# An antibody Fv against the sulfur carrier protein ThiS

ThiS is a small sulfur carrier protein of thiamine biosynthesis. The target here comes from Alteromonadaceae.

Target sequence: MINIEFNGQAQSLDAELNIEQLLALHQQAPEGIAVVLNGNIVTRSEWASTKLADQAKVRVFRAIAGG

Starting Fv: VH: QVQLQQSGAELVRAGSSVKMSCKASGYSFSLYSINWVKQRPGQGLEWIGYIIPISSGSSYNEKFKGKTTLTVDRSSSTAYMQLRSLTSEDAAVYFCARLGYKSPTFPLIGFDSWGQGTTLTVSS VL: DIQMTQTTSSLSASLGDRVTISCRASQDISKYLNWYQQKPDGTVKLLIYYASNLQSGVPSRFSGSGSGTDYSLTISNLEHEDIATYFCQQSYDLPLTFGGGTKLEIK

The two are predicted to dock like this:
Amino acid sequence: MINIEFNGQAQSLDAELNIEQLLALHQQAPEGIAVVLNGNIVTRSEWASTKLADQAKVRVFRAIAGG
Amino acid sequence: QVQLQQSGAELVRAGSSVKMSCKASGYSFSLYSINWVKQRPGQGLEWIGYIIPISSGSSYNEKFKGKTTLTVDRSSSTAYMQLRSLTSEDAAVYFCARLGYKSPTFPLIGFDSWGQGTTLTVSS
Amino acid sequence: DIQMTQTTSSLSASLGDRVTISCRASQDISKYLNWYQQKPDGTVKLLIYYASNLQSGVPSRFSGSGSGTDYSLTISNLEHEDIATYFCQQSYDLPLTFGGGTKLEIK
């Protein structure tokens, strides 16, 4: 069991997930978003290989079209 | 075969609360978010929010924050939605639906399994 | 919020016809567009996901197309069982939103 934060919401996980799985569960379409893990950008090609560790802080930002 | 079986119709007084259920079978309940959708008579569909059973992580349509609480019981593979402070605007059919996906994870499949709906009637 | 518009609220067609139901998004949704069928008894099922992918178990006479802001569902060789209301739904950004629906009747 690990404790993470997703967009400021604390969550407990009792399965090992990667960033891609977390995004899918939170219904985040991959186009037009930036993902920041513990202050560092995780590119889309890294999502499936980036496992969530205890105390991970994940932020998802939508890059606004035209902005 | 994925199935979502919802609890029966409710007739509830205005001002009170109601809790309805959505029992899942035929898949690994913990690994798929459960979404809730409202349909008032003669109107379209409104997304209420979702809950992720493995983490209890959730997101709500802002319109329904304060009105709804989504919970899960993983041991019984059941999702719940509580509506509070009922008014006539809450009278509707409420659906639960599973968000589908496959490996690789994207693109998402959308709501690939729906419950049969729970009809809520609110009495004055 | 992304608004989804189905300008045709109802339409009437004959058995064997080809019909097309349109759906427009208020912004580019990158093909994250699903189609659902709601039968008269209230049951709902997924037909098409990601604009054009046919869900397992759905007859091949259903097809979807579109990109950007403009999407459509086509039903060929219309059958009596196709009497339903059809909803588009974007899955690009939260909150998820649905079109107002298009009710199909067989005359």

The site on ThiS covers the helix from E20 to H26, the following loop from Q27 to E31, and flanking residues including Q9, Q11, D14, W47 and R62. Antibody residues are marked VH or VL, and unmarked residues belong to ThiS. Numbering is sequential along each chain and follows no antibody scheme.

All structures and effects on binding described here come from computational prediction, not laboratory measurement. Each variant is built on the working design, the best so far, and its substitutions are carried forward only if it improves on that design.

## The VH contacts around H26 and Q27

VH I52A shortens a CDR-H2 isoleucine that rests against L25 and H26. Predicted engagement of the target wanes. The model cannot place this variant reliably, but alanine is probably too short to cover the end of the helix.

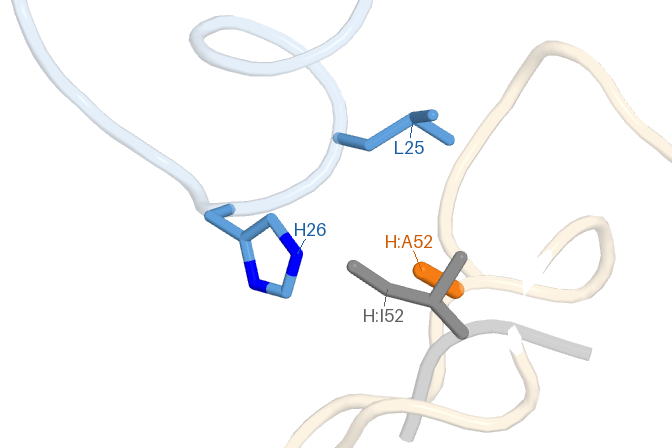
VH I52A beside L25 and H26, with the old side chain gray, the new one orange and target residues blue. In every panel, a dashed line is a polar contact in that particular model; the text counts only contacts that most of the models share.

VH N35E puts an acid in place of a CDR-H1 asparagine that hydrogen bonds to Q27. Predicted recognition is poorer than in the working design. The new contacts are uncertain, though a longer, charged side chain may fit badly where a neutral amide meets the glutamine.

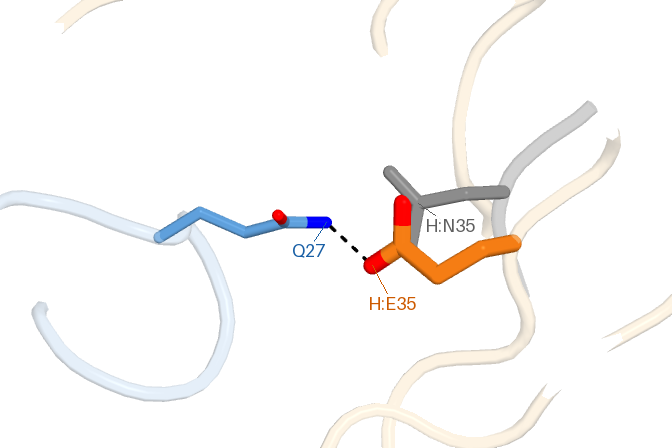
VH N35E beside Q27.

VH L31V/N35H with VL Y92A alters a leucine that grazes L25, the asparagine bonded to Q27, and a CDR-L3 tyrosine that lies against R62 and hydrogen bonds to it. Contact with the target is expected to weaken greatly. No dependable binding mode emerges, and the loss cannot be assigned to any one substitution.

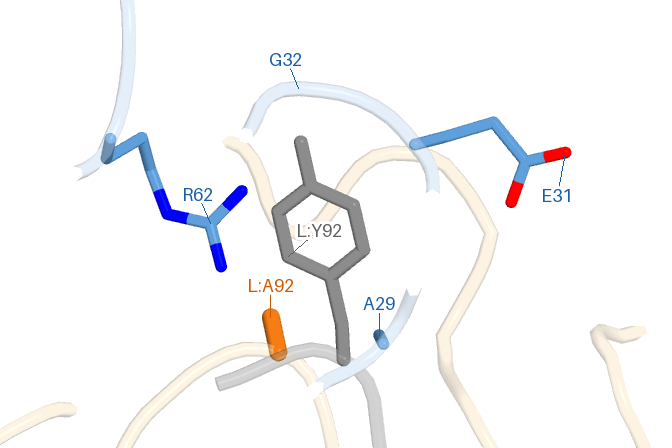
VL Y92A with A29, E31, G32 and R62.

## CDR-H3 and CDR-H2 along the helix

VH F106Y adds a hydroxyl to the CDR-H3 ring lying against E20, P30 and W47. The modeled interface is about as strong as before, so the substitution is not kept. Tyrosine preserves the packing and adds a hydrogen bond to the Q28 backbone, which may only repay the cost of taking the hydroxyl out of water.

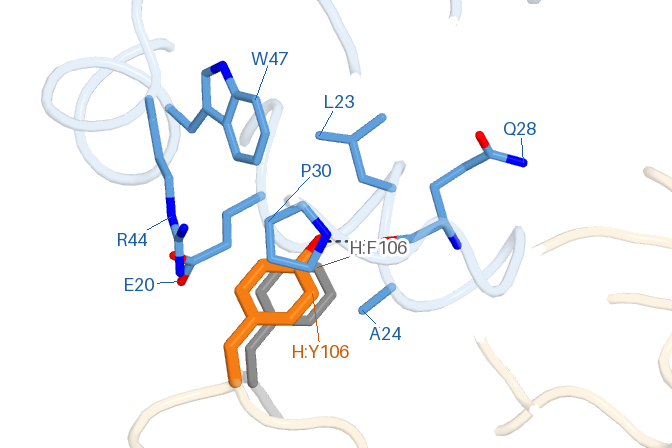
VH F106Y among E20, Q28, P30, W47 and their neighbors.

VH I52T places a smaller, polar residue at the isoleucine that covers L25 and H26. The modeled complex is strongly destabilized, and its geometry is unresolved. Threonine keeps the branched shape, so this result and the alanine one together suggest a need for nonpolar bulk.

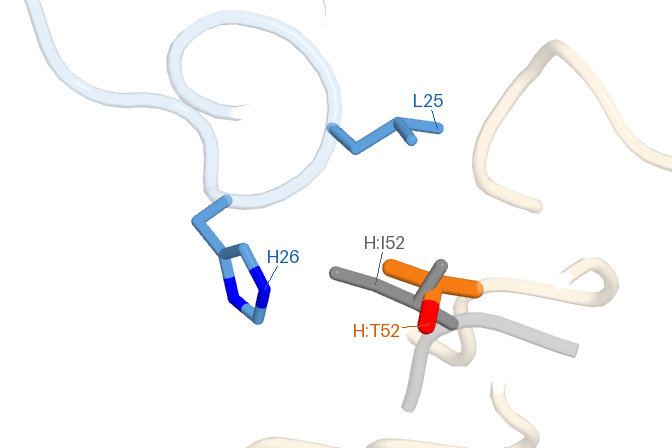
VH I52T beside L25 and H26.

VH Y50F removes the hydroxyl from a tyrosine that lies against H26 and Q27 and hydrogen bonds to the side chain and backbone of H26. Predicted engagement falls sharply. Although the variant has no reliable placement, the change is so small that it points to those hydrogen bonds as an anchor.

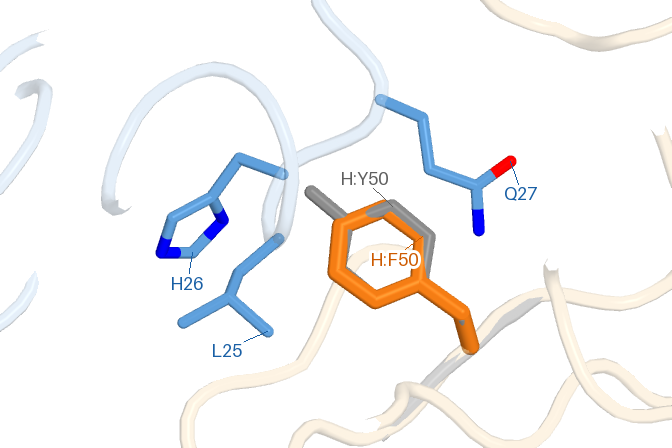
VH Y50F laid onto the earlier design's pose, with L25, H26 and Q27.

## The Q27 to E31 loop and its flanks

VH S33T/F106W with VL Y32K changes a serine bonded to Q27, the ring against E20, P30 and W47, and a CDR-L1 tyrosine that spans A29 to E31 and hydrogen bonds to E31. Predicted recognition is far poorer than in the working design. With no trustworthy structure, crowding in VH and lost aromatic packing in VL are both possible causes.

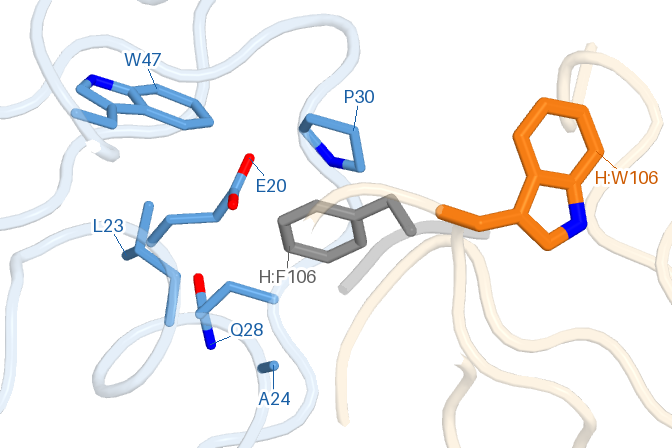
VH F106W laid onto the earlier design's pose, near E20, P30 and W47.

VH S33R/S55G with VL D93N replaces the serines bonded to Q27 and Q11, along with the aspartate that forms a salt bridge to R62. Contact is expected to become much weaker. The model settles on no clear arrangement. Arginine may be too large beside Q27, while the other substitutions remove a hydroxyl and a complementary charge.

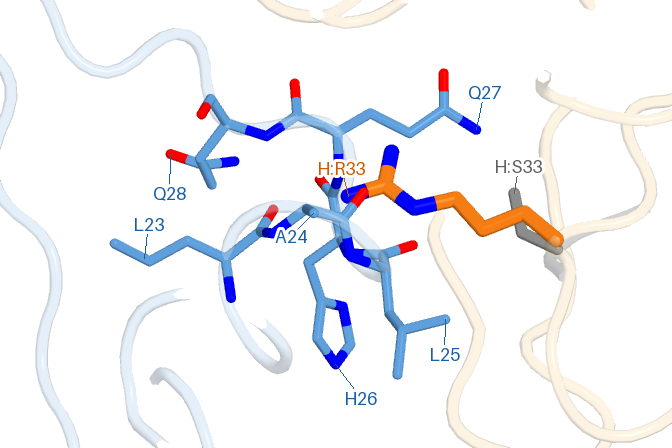
VH S33R laid onto the earlier design's pose, with L23 through Q28.

VL S91T adds a methyl group to a CDR-L3 serine that only brushes A29. Under this substitution, the predicted interface becomes weaker. The new geometry is uncertain, and the faint original contact does not explain the result.

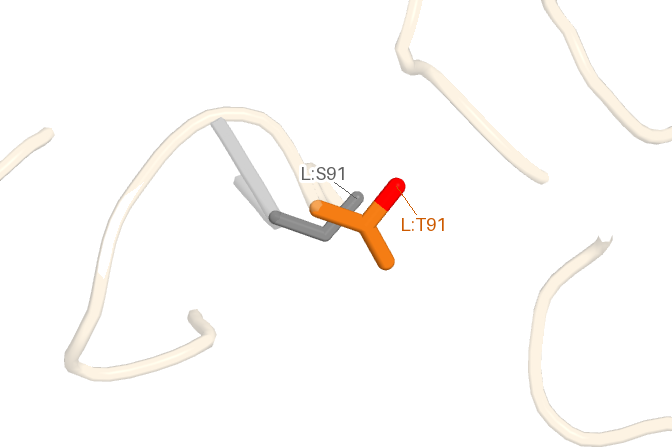
Close-up of VL S91T.

VH S33L/T105H with VL Y92M exchanges the hydrogen bond partners of Q27, E20 and R62, respectively. The modeled complex is destabilized and has no well-defined orientation. Each position loses a hydroxyl, which plausibly costs polar contacts, but the effects cannot be separated.

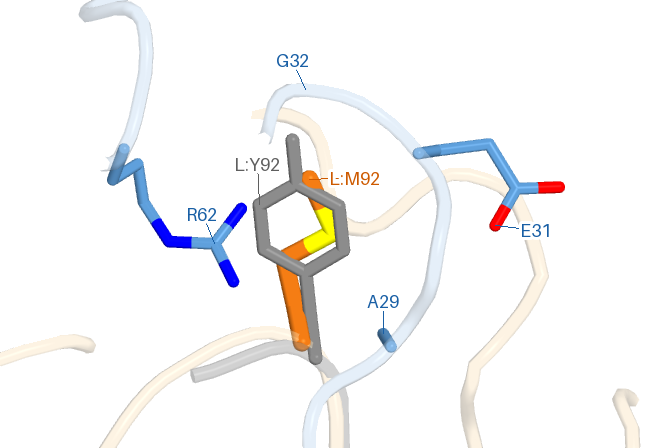
VL Y92M laid onto the earlier design's pose, with A29, E31, G32 and R62.

VH L99F/F106Y with VL Y92F enlarges a leucine that touches Q27, adds a hydroxyl to the ring against E20, P30 and W47, and takes one from the tyrosine bonded to R62. Predicted engagement intensifies, and this variant becomes the working design.

VH F99 still rests on Q27. VH Y106 lies against E20 and P30 and bonds to the Q28 backbone, though it no longer packs against W47. VL F92 gives up the side-chain hydrogen bond to R62, keeps the backbone bond and packing, and reaches A29. The unchanged VH Y101 now meets A24. Since VH F106Y alone is neutral, the gain probably involves one or both new phenylalanines, perhaps through a closer fit around the target loop.

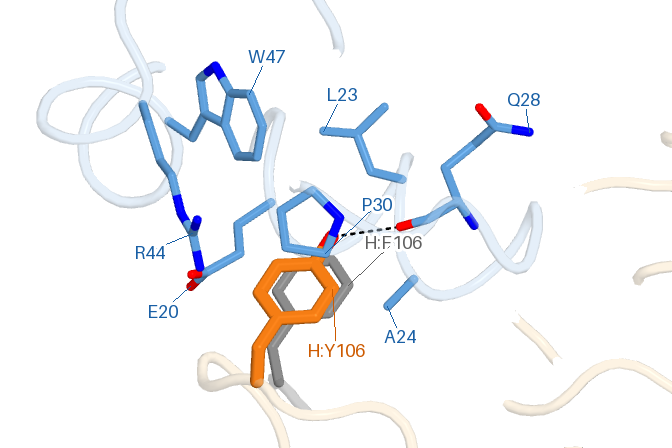
VH F106Y with nearby residues including E20, A24, Q28 and P30.

VH S33G/S55A with VL Y32M strips the hydroxyls that bond to Q27 and Q11 and replaces the ring spanning A29 to E31 with a flexible chain. Predicted recognition is much poorer than in the new working design. No reliable contacts can be read, but the combined loss of hydrogen bonding groups is a likely contributor.

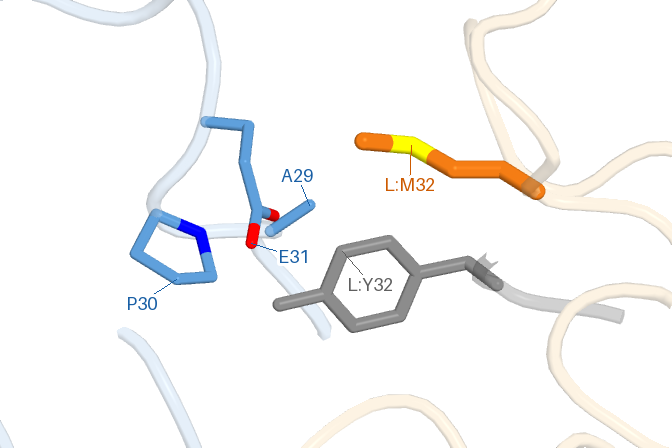
VL Y32M beside A29, P30 and E31.

## The helix face and the surrounding CDRs

VH I52A is now applied to the updated working design, where the isoleucine still covers L25 and H26. Contact is expected to weaken greatly. This time the geometry is readable: alanine keeps L25 but loses H26. VH I54 picks up L17, while the VH S58 backbone loses its bond to Q9. The isoleucine therefore seems both to cover the helix and to hold CDR-H2 in position.

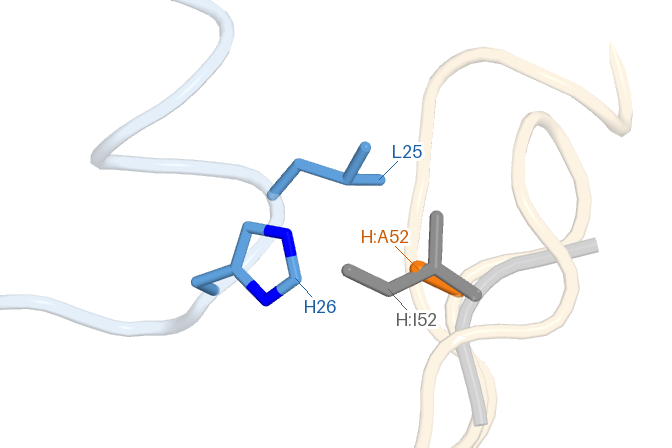
VH I52A with L25 and H26.

VH Y101L swaps the CDR-H3 tyrosine resting on A24 for a smaller aliphatic residue. The predicted interface becomes stronger, and the substitution joins the working design. Leucine also rests on A24, so the contacts alone do not explain the gain. A compact nonpolar side chain may simply suit the alanine's methyl group better.

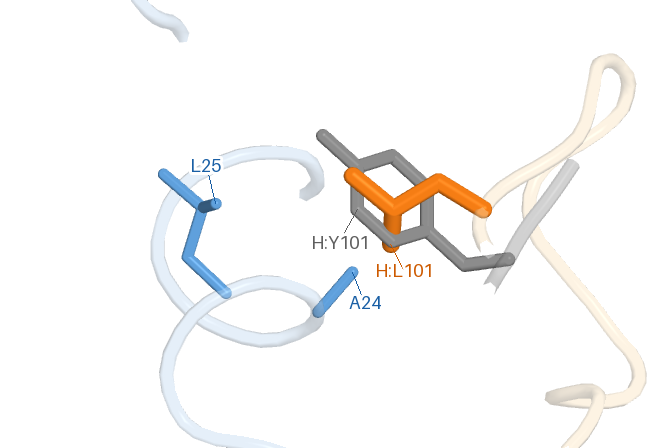
VH Y101L beside A24 and L25.

VH G57Q/Y106N with VL S91M alters a glycine lightly touching Q9, Q11 and H26, the tyrosine currently against E20, P30 and W47, and a serine skimming Q27 and A29. The modeled complex is severely destabilized and cannot be positioned with confidence. The lost ring, added bulk at the two small residues, or both could be responsible.

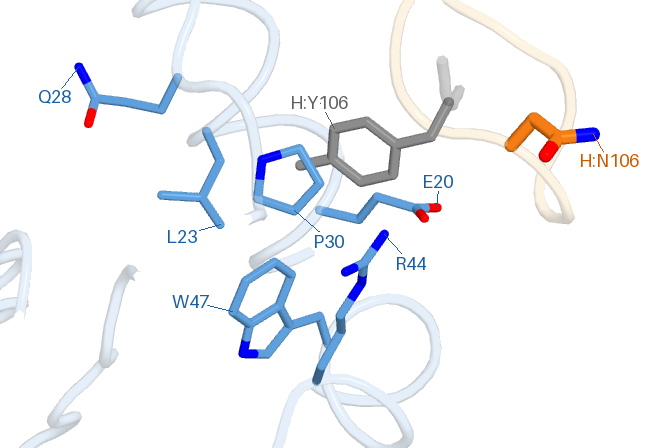
VH Y106N among residues including E20, P30 and W47.

VH Y50I/F99M with VL S30Q replaces the tyrosine bonded to H26, the phenylalanine on Q27, and a serine against E31. Predicted engagement drops steeply, leaving no credible arrangement. Loss of the H26 hydrogen bonds would agree with VH Y50F, although the other substitutions may contribute.

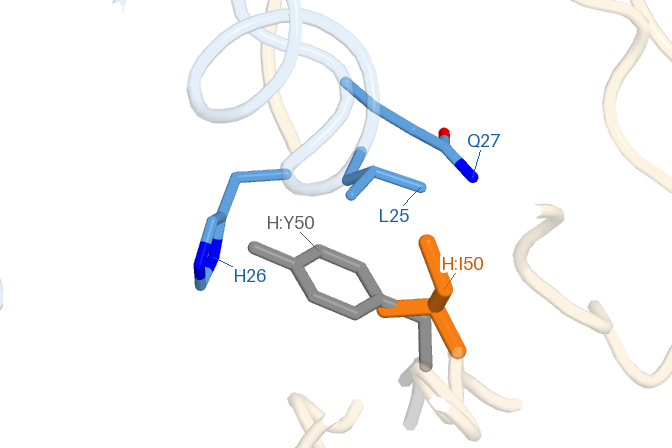
VH Y50I beside L25, H26 and Q27.

VH Y50R with VL S30L/Y32F changes the same partner of H26, the serine against E31, and the tyrosine bonded to E31. Predicted recognition is far poorer than in the working design, and the contacts are unresolved. Arginine can donate hydrogen bonds but probably cannot reproduce the tyrosine's geometry. The VL substitutions also remove polar groups beside an acid.

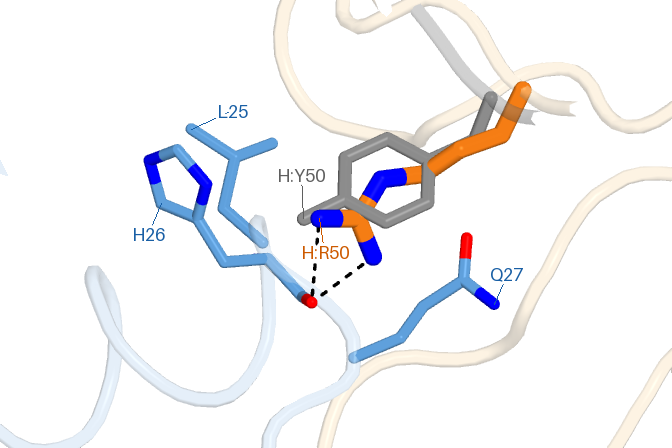
VH Y50R with L25, H26 and Q27.

VH P104G replaces a CDR-H3 proline that has no persistent contact with ThiS. The modeled complex is stabilized, and the substitution is kept. Glycine itself only grazes Q21, but VH L101 now reaches L25 and VH Y106 meets A24. Packing is lost between VH I54 and A15, VH T105 and E20, and VL S30 and E31. A more flexible backbone probably lets CDR-H3 settle against the helix, outweighing those peripheral losses.

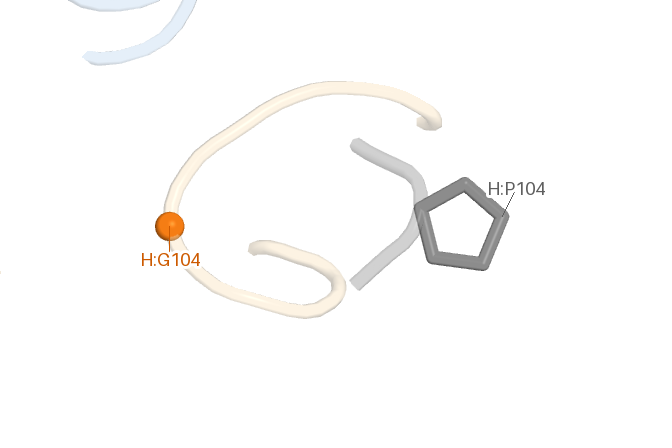
VH P104G, with the earlier binder laid onto the new pose.

## The whole interface

The best design carries VH L99F/Y101L/P104G/F106Y and VL Y92F. It is predicted to bind far better than the starting Fv, and its interface is modeled with confidence.

Final Fv: VH: QVQLQQSGAELVRAGSSVKMSCKASGYSFSLYSINWVKQRPGQGLEWIGYIIPISSGSSYNEKFKGKTTLTVDRSSSTAYMQLRSLTSEDAAVYFCARFGLKSGTYPLIGFDSWGQGTTLTVSS VL: DIQMTQTTSSLSASLGDRVTISCRASQDISKYLNWYQQKPDGTVKLLIYYASNLQSGVPSRFSGSGSGTDYSLTISNLEHEDIATYFCQQSFDLPLTFGGGTKLEIK

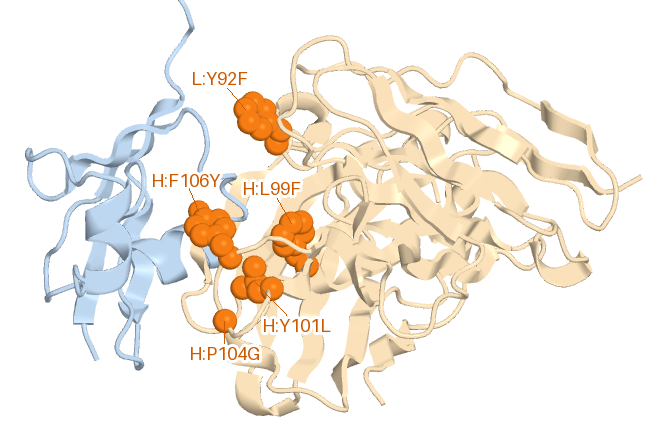
The final complex, with ThiS pale blue, the Fv pale orange and side chains that differ from the start as orange spheres.

At H26 and Q27, the predictions favor a closely fitted polar center. VH 50 calls for tyrosine with its hydroxyl, VH 52 for the nonpolar bulk of isoleucine, and VH 35 for a neutral amide. Serine at VH 33 also bonds to Q27, although its replacements appear only alongside other substitutions.

Along the helix and the following loop, they favor a flexible CDR-H3 with nonpolar packing surfaces: leucine at VH 101 against A24 and L25, glycine at VH 104, and phenylalanine or tyrosine at VH 106 against E20, P30 and W47. Phenylalanines at VH 99 and VL 92 are supported as part of a combination. At the edges, the favored design keeps VL Y32 over A29 to E31, hydroxyls at VH 55 and VH 105 for Q11 and E20, and salt bridges from VL D93 to R62 and VH R74 to D14.

The predictions argue against shrinking VH I52, removing the VH Y50 hydroxyl, placing an acid at VH 35, enlarging VL S91, or replacing several polar partners of the target at once.